The target was a DUF4377 domain-containing protein from Elizabethkingia. Its site was a surface of loops and strands, approached by an antibody Fv made up of a VH and a VL domain. All structures and binding effects described here were predicted by computation, and none was measured.

Target sequence: MKKFFYLFLTGTFLFTLFISCNRSDNNDRTVEITANVWPTYIEYKNVFGDTVQGIKIKETGSNEWSTIAGISGFQYEEGYEYQIRLLKTYLVNPPMDGSNIDYKLIGVISKTKK

Starting design: VH: QVQLQESGPGLVKPSETLSLTCTVSGGSISDSIFSWGWIRQPPGKGLEWIGSIYYTGSTNYNPSLKSRVTISVDTSKNQFSLKMNSMTAADTAVYYCAREVFLSGAIYGGKIYGLVLYWGQGTLVTVSS VL: QSALTQPPSVSGAPGQRVAISCTGSSANINERFAVHWYQQLPRTAPKLLIYGNDKRKSGVPDRFSGSQSGTSASLVITGLQPEDEADYFCQSVDSGLTSLVFGTGTKVTVL

Here is the predicted structure of the unmutated complex.
Amino acid sequence: MKKFFYLFLTGTFLFTLFISCNRSDNNDRTVEITANVWPTYIEYKNVFGDTVQGIKIKETGSNEWSTIAGISGFQYEEGYEYQIRLLKTYLVNPPMDGSNIDYKLIGVISKTKK
Amino acid sequence: QVQLQESGPGLVKPSETLSLTCTVSGGSISDSIFSWGWIRQPPGKGLEWIGSIYYTGSTNYNPSLKSRVTISVDTSKNQFSLKMNSMTAADTAVYYCAREVFLSGAIYGGKIYGLVLYWGQGTLVTVSS
Amino acid sequence: QSALTQPPSVSGAPGQRVAISCTGSSANINERFAVHWYQQLPRTAPKLLIYGNDKRKSGVPDRFSGSQSGTSASLVITGLQPEDEADYFCQSVDSGLTSLVFGTGTKVTVL
């Protein structure tokens, strides 16, 4: 299995060129994954306690669907089941110990009407 | 729904140590998303952040108070606590416990959010003089 | 310490517009740090009103709006109502990302 830290470090270079203080501890970990995407929006309560729409994804190798707020660069269309490649970033910000996970689309593998 | 309840003495003598406990219900203190904070408000005045703790024991303190403040967590009781030494009349305030969150990433527009999601009801602590 | 500066008070008649400024330094209010607002009704705890500069918490009327530009943020109440009489606090983080930093607070009076 290959980790794609190079792609994430490129994004960090853009941040470093512009401003030096976005994160206190640059221990973020990024991996490339594939996932299935559920064909309908799901209502859920976000971290602020507000009811919003999210999407469900199931990572390859996982037995569980997860509800997430969204994926950067992904033009989600209800009524379709997708298989996608995406970058998953585990944000680690001492003292902000969040389970913050950022998702960015690499590409769509399949889009099937359901 | 998450609820926070402060408990402790309402009256503290000058030079003594304040000890407060916050009991969390309706949610787990061990949830790694959140930090757990203390904020105070002198009567008729503004809000002053005291400090916060994660369930791991990692703390952050207001630099102006750091020398007198200790925040601790007891995950088995779903509680966290504040101790503040050398109390004076200037420390008379309503003390709030708080559930805090720090968030980043693309879904927040590349911004950093650090805020209080929930506040306790507050407890007045009077330093006698 | 480096508190965010707010006017001590603002007032307006019912139906009028009031604005509350929140001024910091580039270390506390900038394009990277979101500003949040709390409403504190008399003798109650503060509660979250606006988060992420401009997003209303669920249940907050749309007459409340927030914005951020440069080193300042603003809370605007249009169509002022008697129940809006409260203290309002802005809040951001410090540049070290270790502390919450509150504004000095603004009392809104409805005439």

Residues were numbered sequentially along each chain, not by an antibody scheme, and those without a VH or VL label belong to the target. At the start, CDR-H3 gathered around Phe48 and reached Asn93, Asn100 and Asp102. CDR-L2 met Asp50, and CDR-H2 lay against the loop from Pro95 to Asp97. Each candidate was built on and compared with the baseline, the best design at that point.

As far as predicted binding went, VH L103F was strongly detrimental. VH Leu103 in CDR-H3 had rested against Phe48 and Asn100, whereas the mutant could not be placed reliably on the target. Phenylalanine is also hydrophobic, so its larger, flat ring probably fitted poorly in a space suited to leucine.

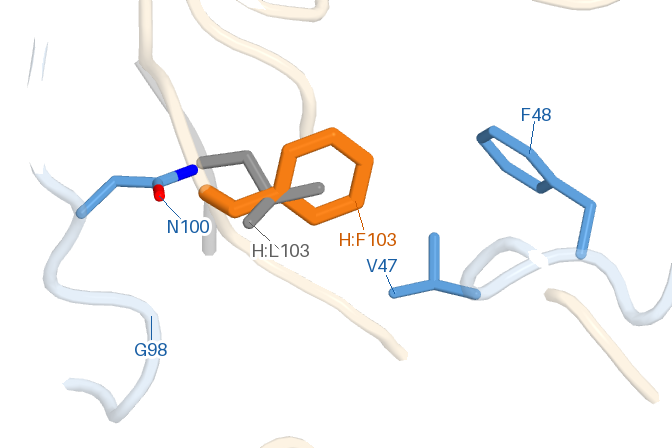
VH L103F is shown near Val47, Phe48 and Asn100, with the old side chain gray, the new one orange and target residues blue. In every panel, a dashed line is a polar contact in that particular model; the description keeps to bonds found in a majority of the models.

Under VH F34A, computed affinity for the target went down sharply. The ring of VH Phe34 in CDR-H1 had lain against Val47, and with alanine no dependable complex emerged. Truncation may have removed hydrophobic cover for the valine or support for the antibody loop itself.

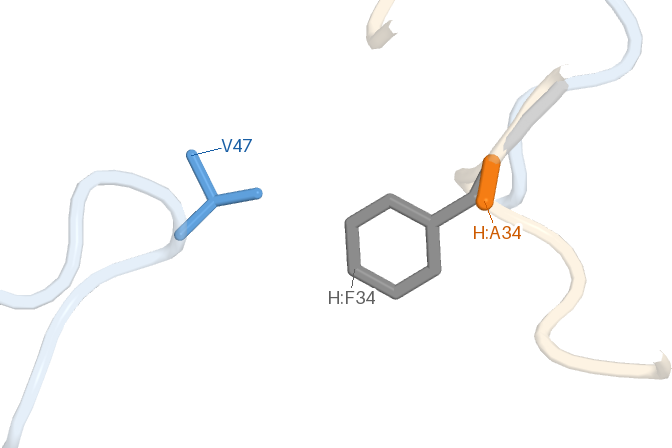
VH F34A is overlaid on the baseline pose beside Val47.

Grafting VL S58R onto the baseline greatly loosened its modelled grip on the target. VL Ser58 in CDR-L2 had sat against Asp50 and hydrogen-bonded to it through the backbone. Although arginine complements aspartate in charge, the candidate had no well-defined binding mode, and the contacts did not reveal why.

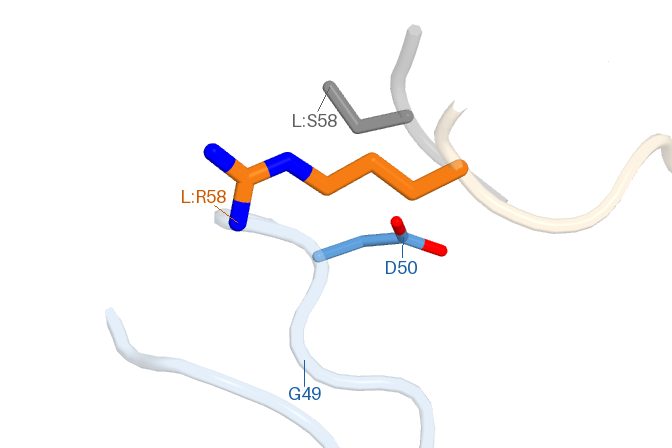
VL S58R is shown with Gly49 and Asp50.

With VH I112G, the predicted association seemed to deteriorate severely. VH Ile112 had touched Asn22, and the placement of the mutant was uncertain. Exchanging a branched side chain for glycine removes packing surface and frees the backbone, either of which could have unsettled CDR-H3.

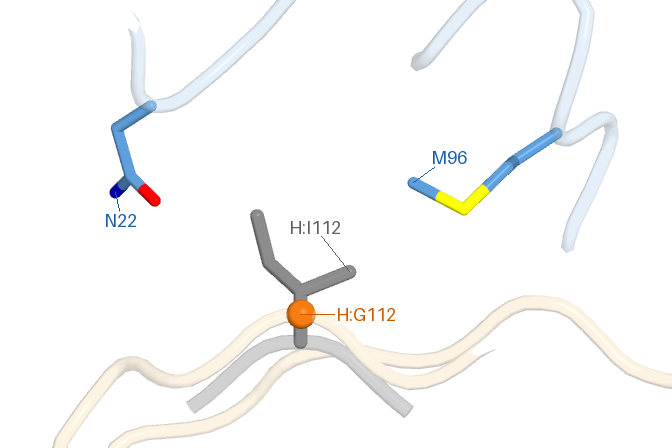
VH I112G is overlaid on the baseline pose with Asn22 and Met96.

The effect of VL K57F was to reduce predicted binding substantially. VL Lys57 in CDR-L2 had formed a salt bridge with Asp50 and a hydrogen bond to the backbone of Phe48. A phenyl ring can supply neither, which plausibly explained why no convincing complex was obtained.

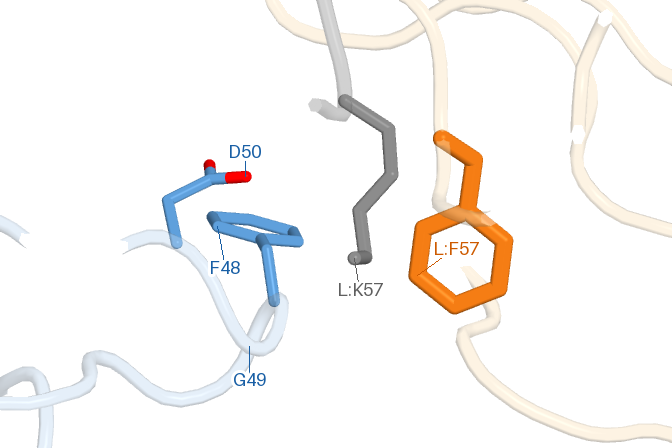
VL K57F is shown beside Phe48, Gly49 and Asp50.

For the VL K57Y candidate, computed affinity also declined steeply, and the binding mode was again unresolved. Tyrosine offered a hydroxyl for hydrogen bonding but no charge to pair with Asp50. Together, the two aromatic replacements suggested a preference for a flexible, positively charged side chain here.

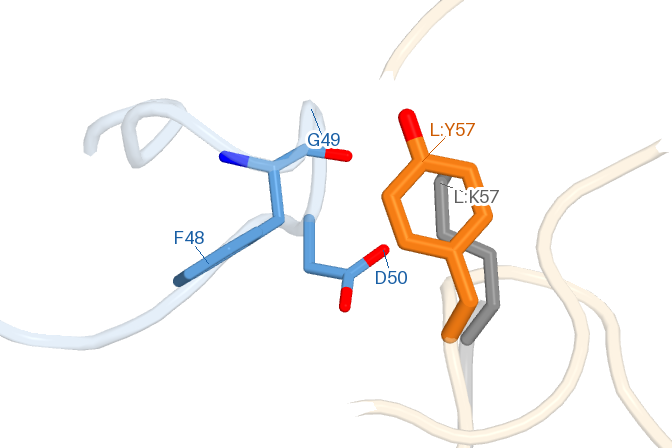
VL K57Y is overlaid on the baseline pose near Phe48 and Asp50.

In terms of predicted binding, VH S35N/Y54R/A106S was beneficial, and it became the baseline. VH Ser35 had made no consistent contact, whereas the longer asparagine hydrogen-bonded to the backbone of Met96. VH Tyr54 had covered Pro95 through Asp97 and bonded to the Met96 backbone; arginine instead lay along Asp97 and bonded to that residue's backbone. VH Ser106 kept alanine's backbone hydrogen bond to Asp102 and added one from its hydroxyl.

Nearby, VH Ile33 replaced VH Phe34 against Val47, and VH Asn60 no longer packed against Pro95. The added polar contacts probably helped on this surface of exposed backbone and acidic residues, but no single mutation could be credited.

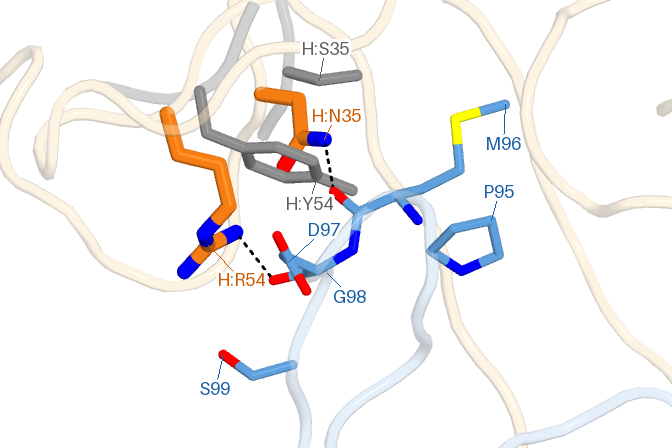
VH S35N/Y54R is shown along the target segment from Pro95 to Ser99.

Under VH S104D, expected affinity fell far below the new baseline. VH Ser104 had hydrogen-bonded to Asn93 through its hydroxyl and to Asn100 through its backbone. The mutant gave no trustworthy pose, perhaps because aspartate is larger, cannot donate the hydroxyl's hydrogen bond, and brings negative charge toward an already acidic segment.

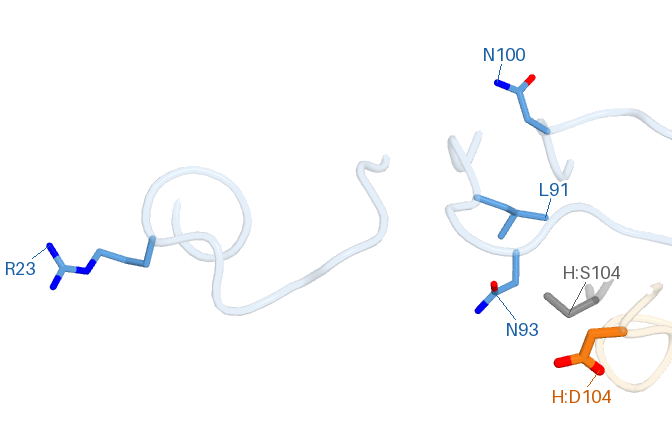
VH S104D is shown among Arg23, Leu91, Asn93 and Asn100.

Grafting VH N35M and VL Y51R/S99R onto the baseline loosened its predicted grip. VH Met35 traded the hydrogen bond to the Met96 backbone for nonpolar contact with that residue. In the framework, VL Arg51 stayed against Phe48 and turned tyrosine's hydrogen bond with Asp50 into a salt bridge. VL Ser99 had grazed Met96, while arginine there found no lasting partner.

VH Arg54 also moved from Asp97 to Met96 and Gly98, VH Phe102 left Met96, and VH Phe34 returned to Val47. The lost hydrogen bonds to the target backbone may have outweighed the new salt bridge, although the mutations were not separated.

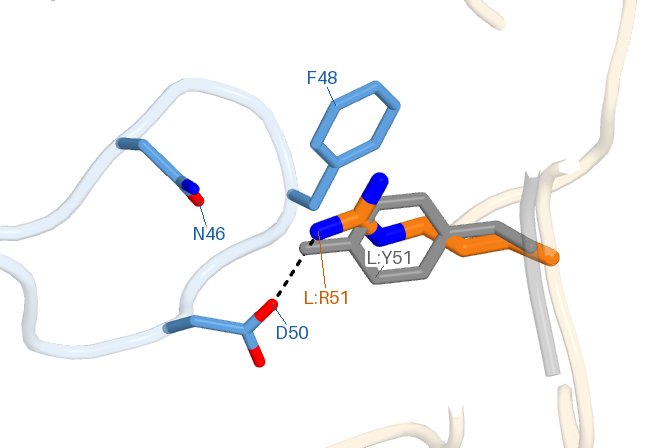
VL Y51R is shown with Asn46, Phe48 and Asp50.

With VH G105K/I112E and VL F33N/L100W, the modelled association seemed to deteriorate drastically. VH Gly105 had only brushed Leu91 and Asp102, as VH Ile112 had Asn22 and Arg23, and neither VL residue had engaged the target steadily. No reliable complex was available to identify the cause, though altered loop shape was a possibility.

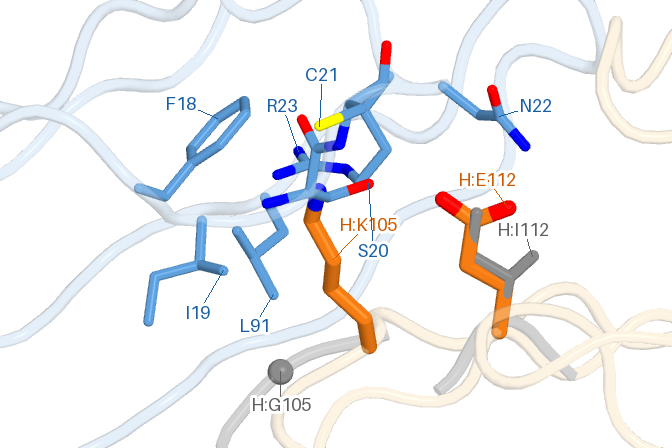
VH G105K/I112E is overlaid on the baseline pose with Leu91 and the stretch from Phe18 to Arg23.

Relative to the baseline, VH N60K greatly reduced computed binding. VH Asn60 in CDR-H2 had been hydrogen-bonding to the Pro95 backbone and touching Met96. That bond may have mattered in this background, but the candidate's placement was too uncertain to establish a reason.

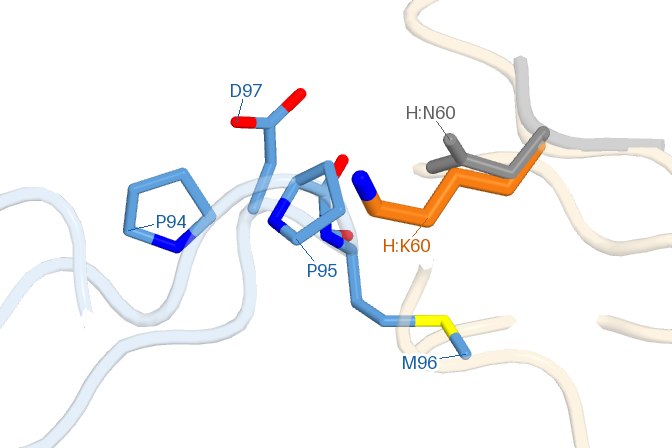
VH N60K is overlaid on the baseline pose beside the segment from Pro94 to Asp97.

For the VH S106G candidate, predicted affinity declined sharply. VH Ser106 had held Asp102 through both backbone and hydroxyl, and the mutant had no clear binding mode. Because alanine had also supported the backbone bond, glycine's flexibility may have mattered in addition to the missing hydroxyl.

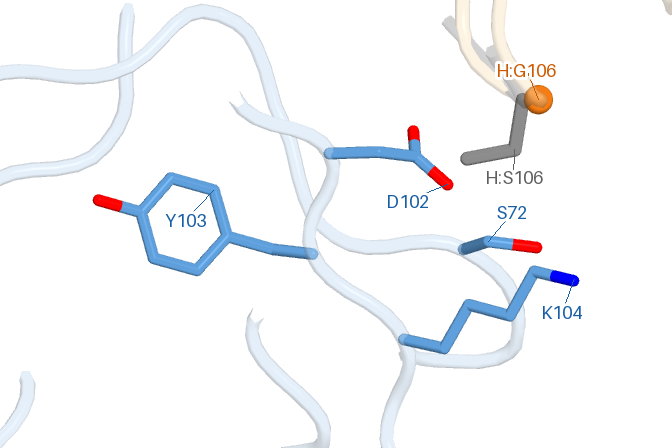
VH S106G is overlaid on the baseline pose near Ser72, Asp102 and Tyr103.

As far as modelled binding went, VH R54K/F102Y/S106R with VL F33Y was highly detrimental. In the baseline, VH Arg54 had engaged Asp97, VH Phe102 had contacted Asn93 and Met96, and VH Ser106 had bonded to Asp102, while VL Phe33 had no regular partner. The candidate could not be positioned with confidence. Crowding by arginine near Asp102 was one possible cause, but the mutations could not be judged individually.

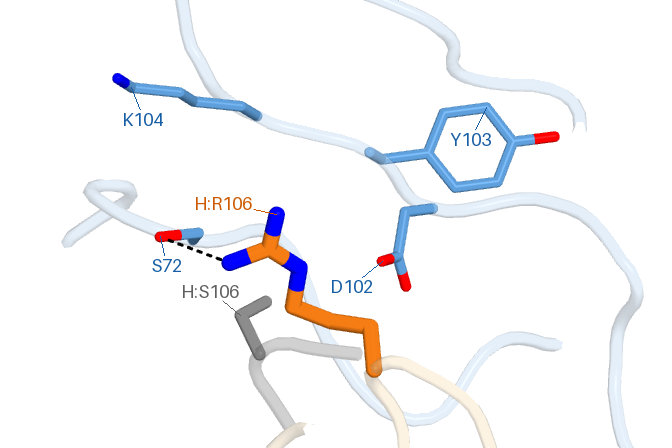
VH S106R is shown with Ser72, Asp102, Tyr103 and Lys104.

Under VH F102Y alone, predicted affinity went up, and this candidate became the baseline. Tyrosine preserved phenylalanine's backbone hydrogen bond to Asn93 and its contact with Met96, a natural partner for an aromatic ring. The unchanged contacts did not explain the gain, but the result suggested that the previous candidate had suffered from its other mutations or their combination.

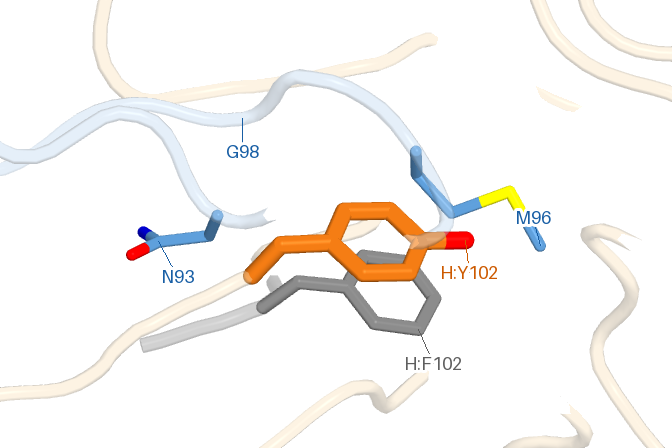
VH F102Y is shown beside Asn93, Met96 and Gly98.

Grafting VH Y102F and VL Y51Q/K57S onto that baseline severely loosened its computed grip. VH Phe102 still touched Met96 but lacked the backbone bond to Asn93. VL Gln51 remained against Phe48, whereas VL Ser57 lost lysine's links to both Phe48 and Asp50. The pose shifted, and Met96 lost its contacts with VH Asn35, VH Trp49 and VH Asn60. Reversing a favorable mutation and removing the lysine probably both contributed.

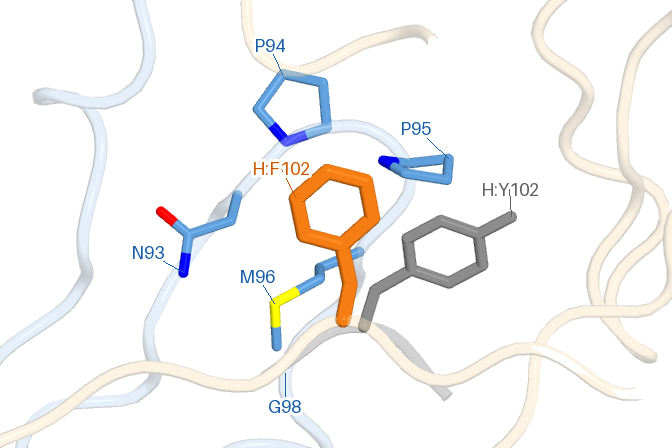
VH Y102F is shown with Asn93, Pro94, Pro95 and Met96.

With VH S32K/N60K and VL S58Y/S99A, the predicted association seemed to improve, and all four mutations were kept. VH Lys32 only skimmed the target's Ser99, giving up serine's backbone hydrogen bond, and VH Lys60 maintained asparagine's contact with Met96. VL Tyr58 retained the backbone bond and packing with Asp50. VL Ala99 settled against Met96, which serine had only grazed. VH Tyr102 gained contact with Pro95, while VL Thr98 left Pro95 and VH Ile33 left Val47.

Closer nonpolar packing around Pro95 and Met96 may have driven the gain, though no mutation was isolated. VH N60K had been highly unfavorable alone on an earlier baseline, so its effect apparently depended on the surrounding sequence.

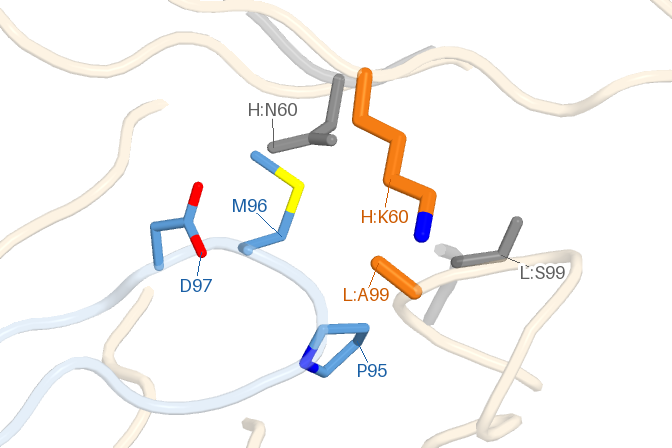
VH N60K and VL S99A are shown around Pro95, Met96 and Asp97.

This last candidate was the best overall and was predicted to bind far better than the starting design, with a confidently modelled interface. It carried VH S32K/S35N/Y54R/N60K/F102Y/A106S and VL S58Y/S99A.

Final design: VH: QVQLQESGPGLVKPSETLSLTCTVSGGSISDKIFNWGWIRQPPGKGLEWIGSIRYTGSTKYNPSLKSRVTISVDTSKNQFSLKMNSMTAADTAVYYCAREVYLSGSIYGGKIYGLVLYWGQGTLVTVSS VL: QSALTQPPSVSGAPGQRVAISCTGSSANINERFAVHWYQQLPRTAPKLLIYGNDKRKYGVPDRFSGSQSGTSASLVITGLQPEDEADYFCQSVDSGLTALVFGTGTKVTVL

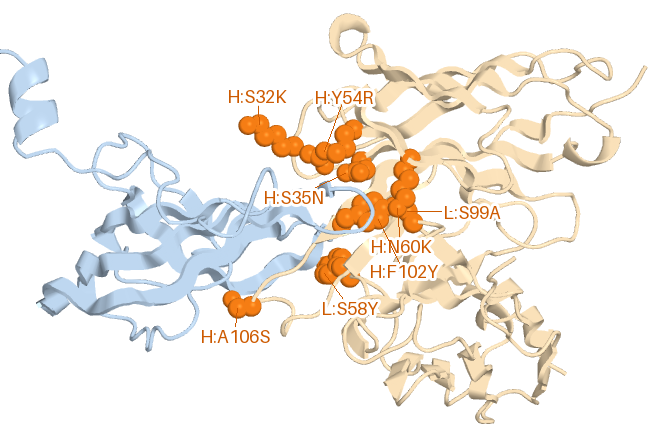
The whole final complex is shown with the target pale blue, the binder pale orange and side chains that differ from the start as orange spheres.

Overall, the predictions favored hydrophobic cover for Val47 and Phe48, supplied by VH Phe34, VL Tyr51 and the CDR-H3 residues VH Leu103, VH Tyr108, VH Tyr113, VH Leu115 and VH Leu117. Beside Asp50, they favored a backbone hydrogen bond from VL position 58, as serine or tyrosine, and lysine at VL position 57, which in the final model kept its bond to the Phe48 backbone but not its salt bridge. Pro95 and Met96 were best met by aromatic VH Tyr102, in a design with small, nonpolar VL Ala99 and with VH Asn35 and VH Arg54 donating hydrogen bonds to the target backbone. Small hydroxyl side chains at VH positions 104 and 106 suited Asn93 and Asp102.

The predictions disfavored a ring at VH position 103, aspartate at VH position 104, glycine at VH positions 106 or 112, and truncation of VH Phe34. They also disfavored aromatics at VL position 57 and arginine at VL position 58, where adding positive charge near Asp50 was not enough to make a better interface.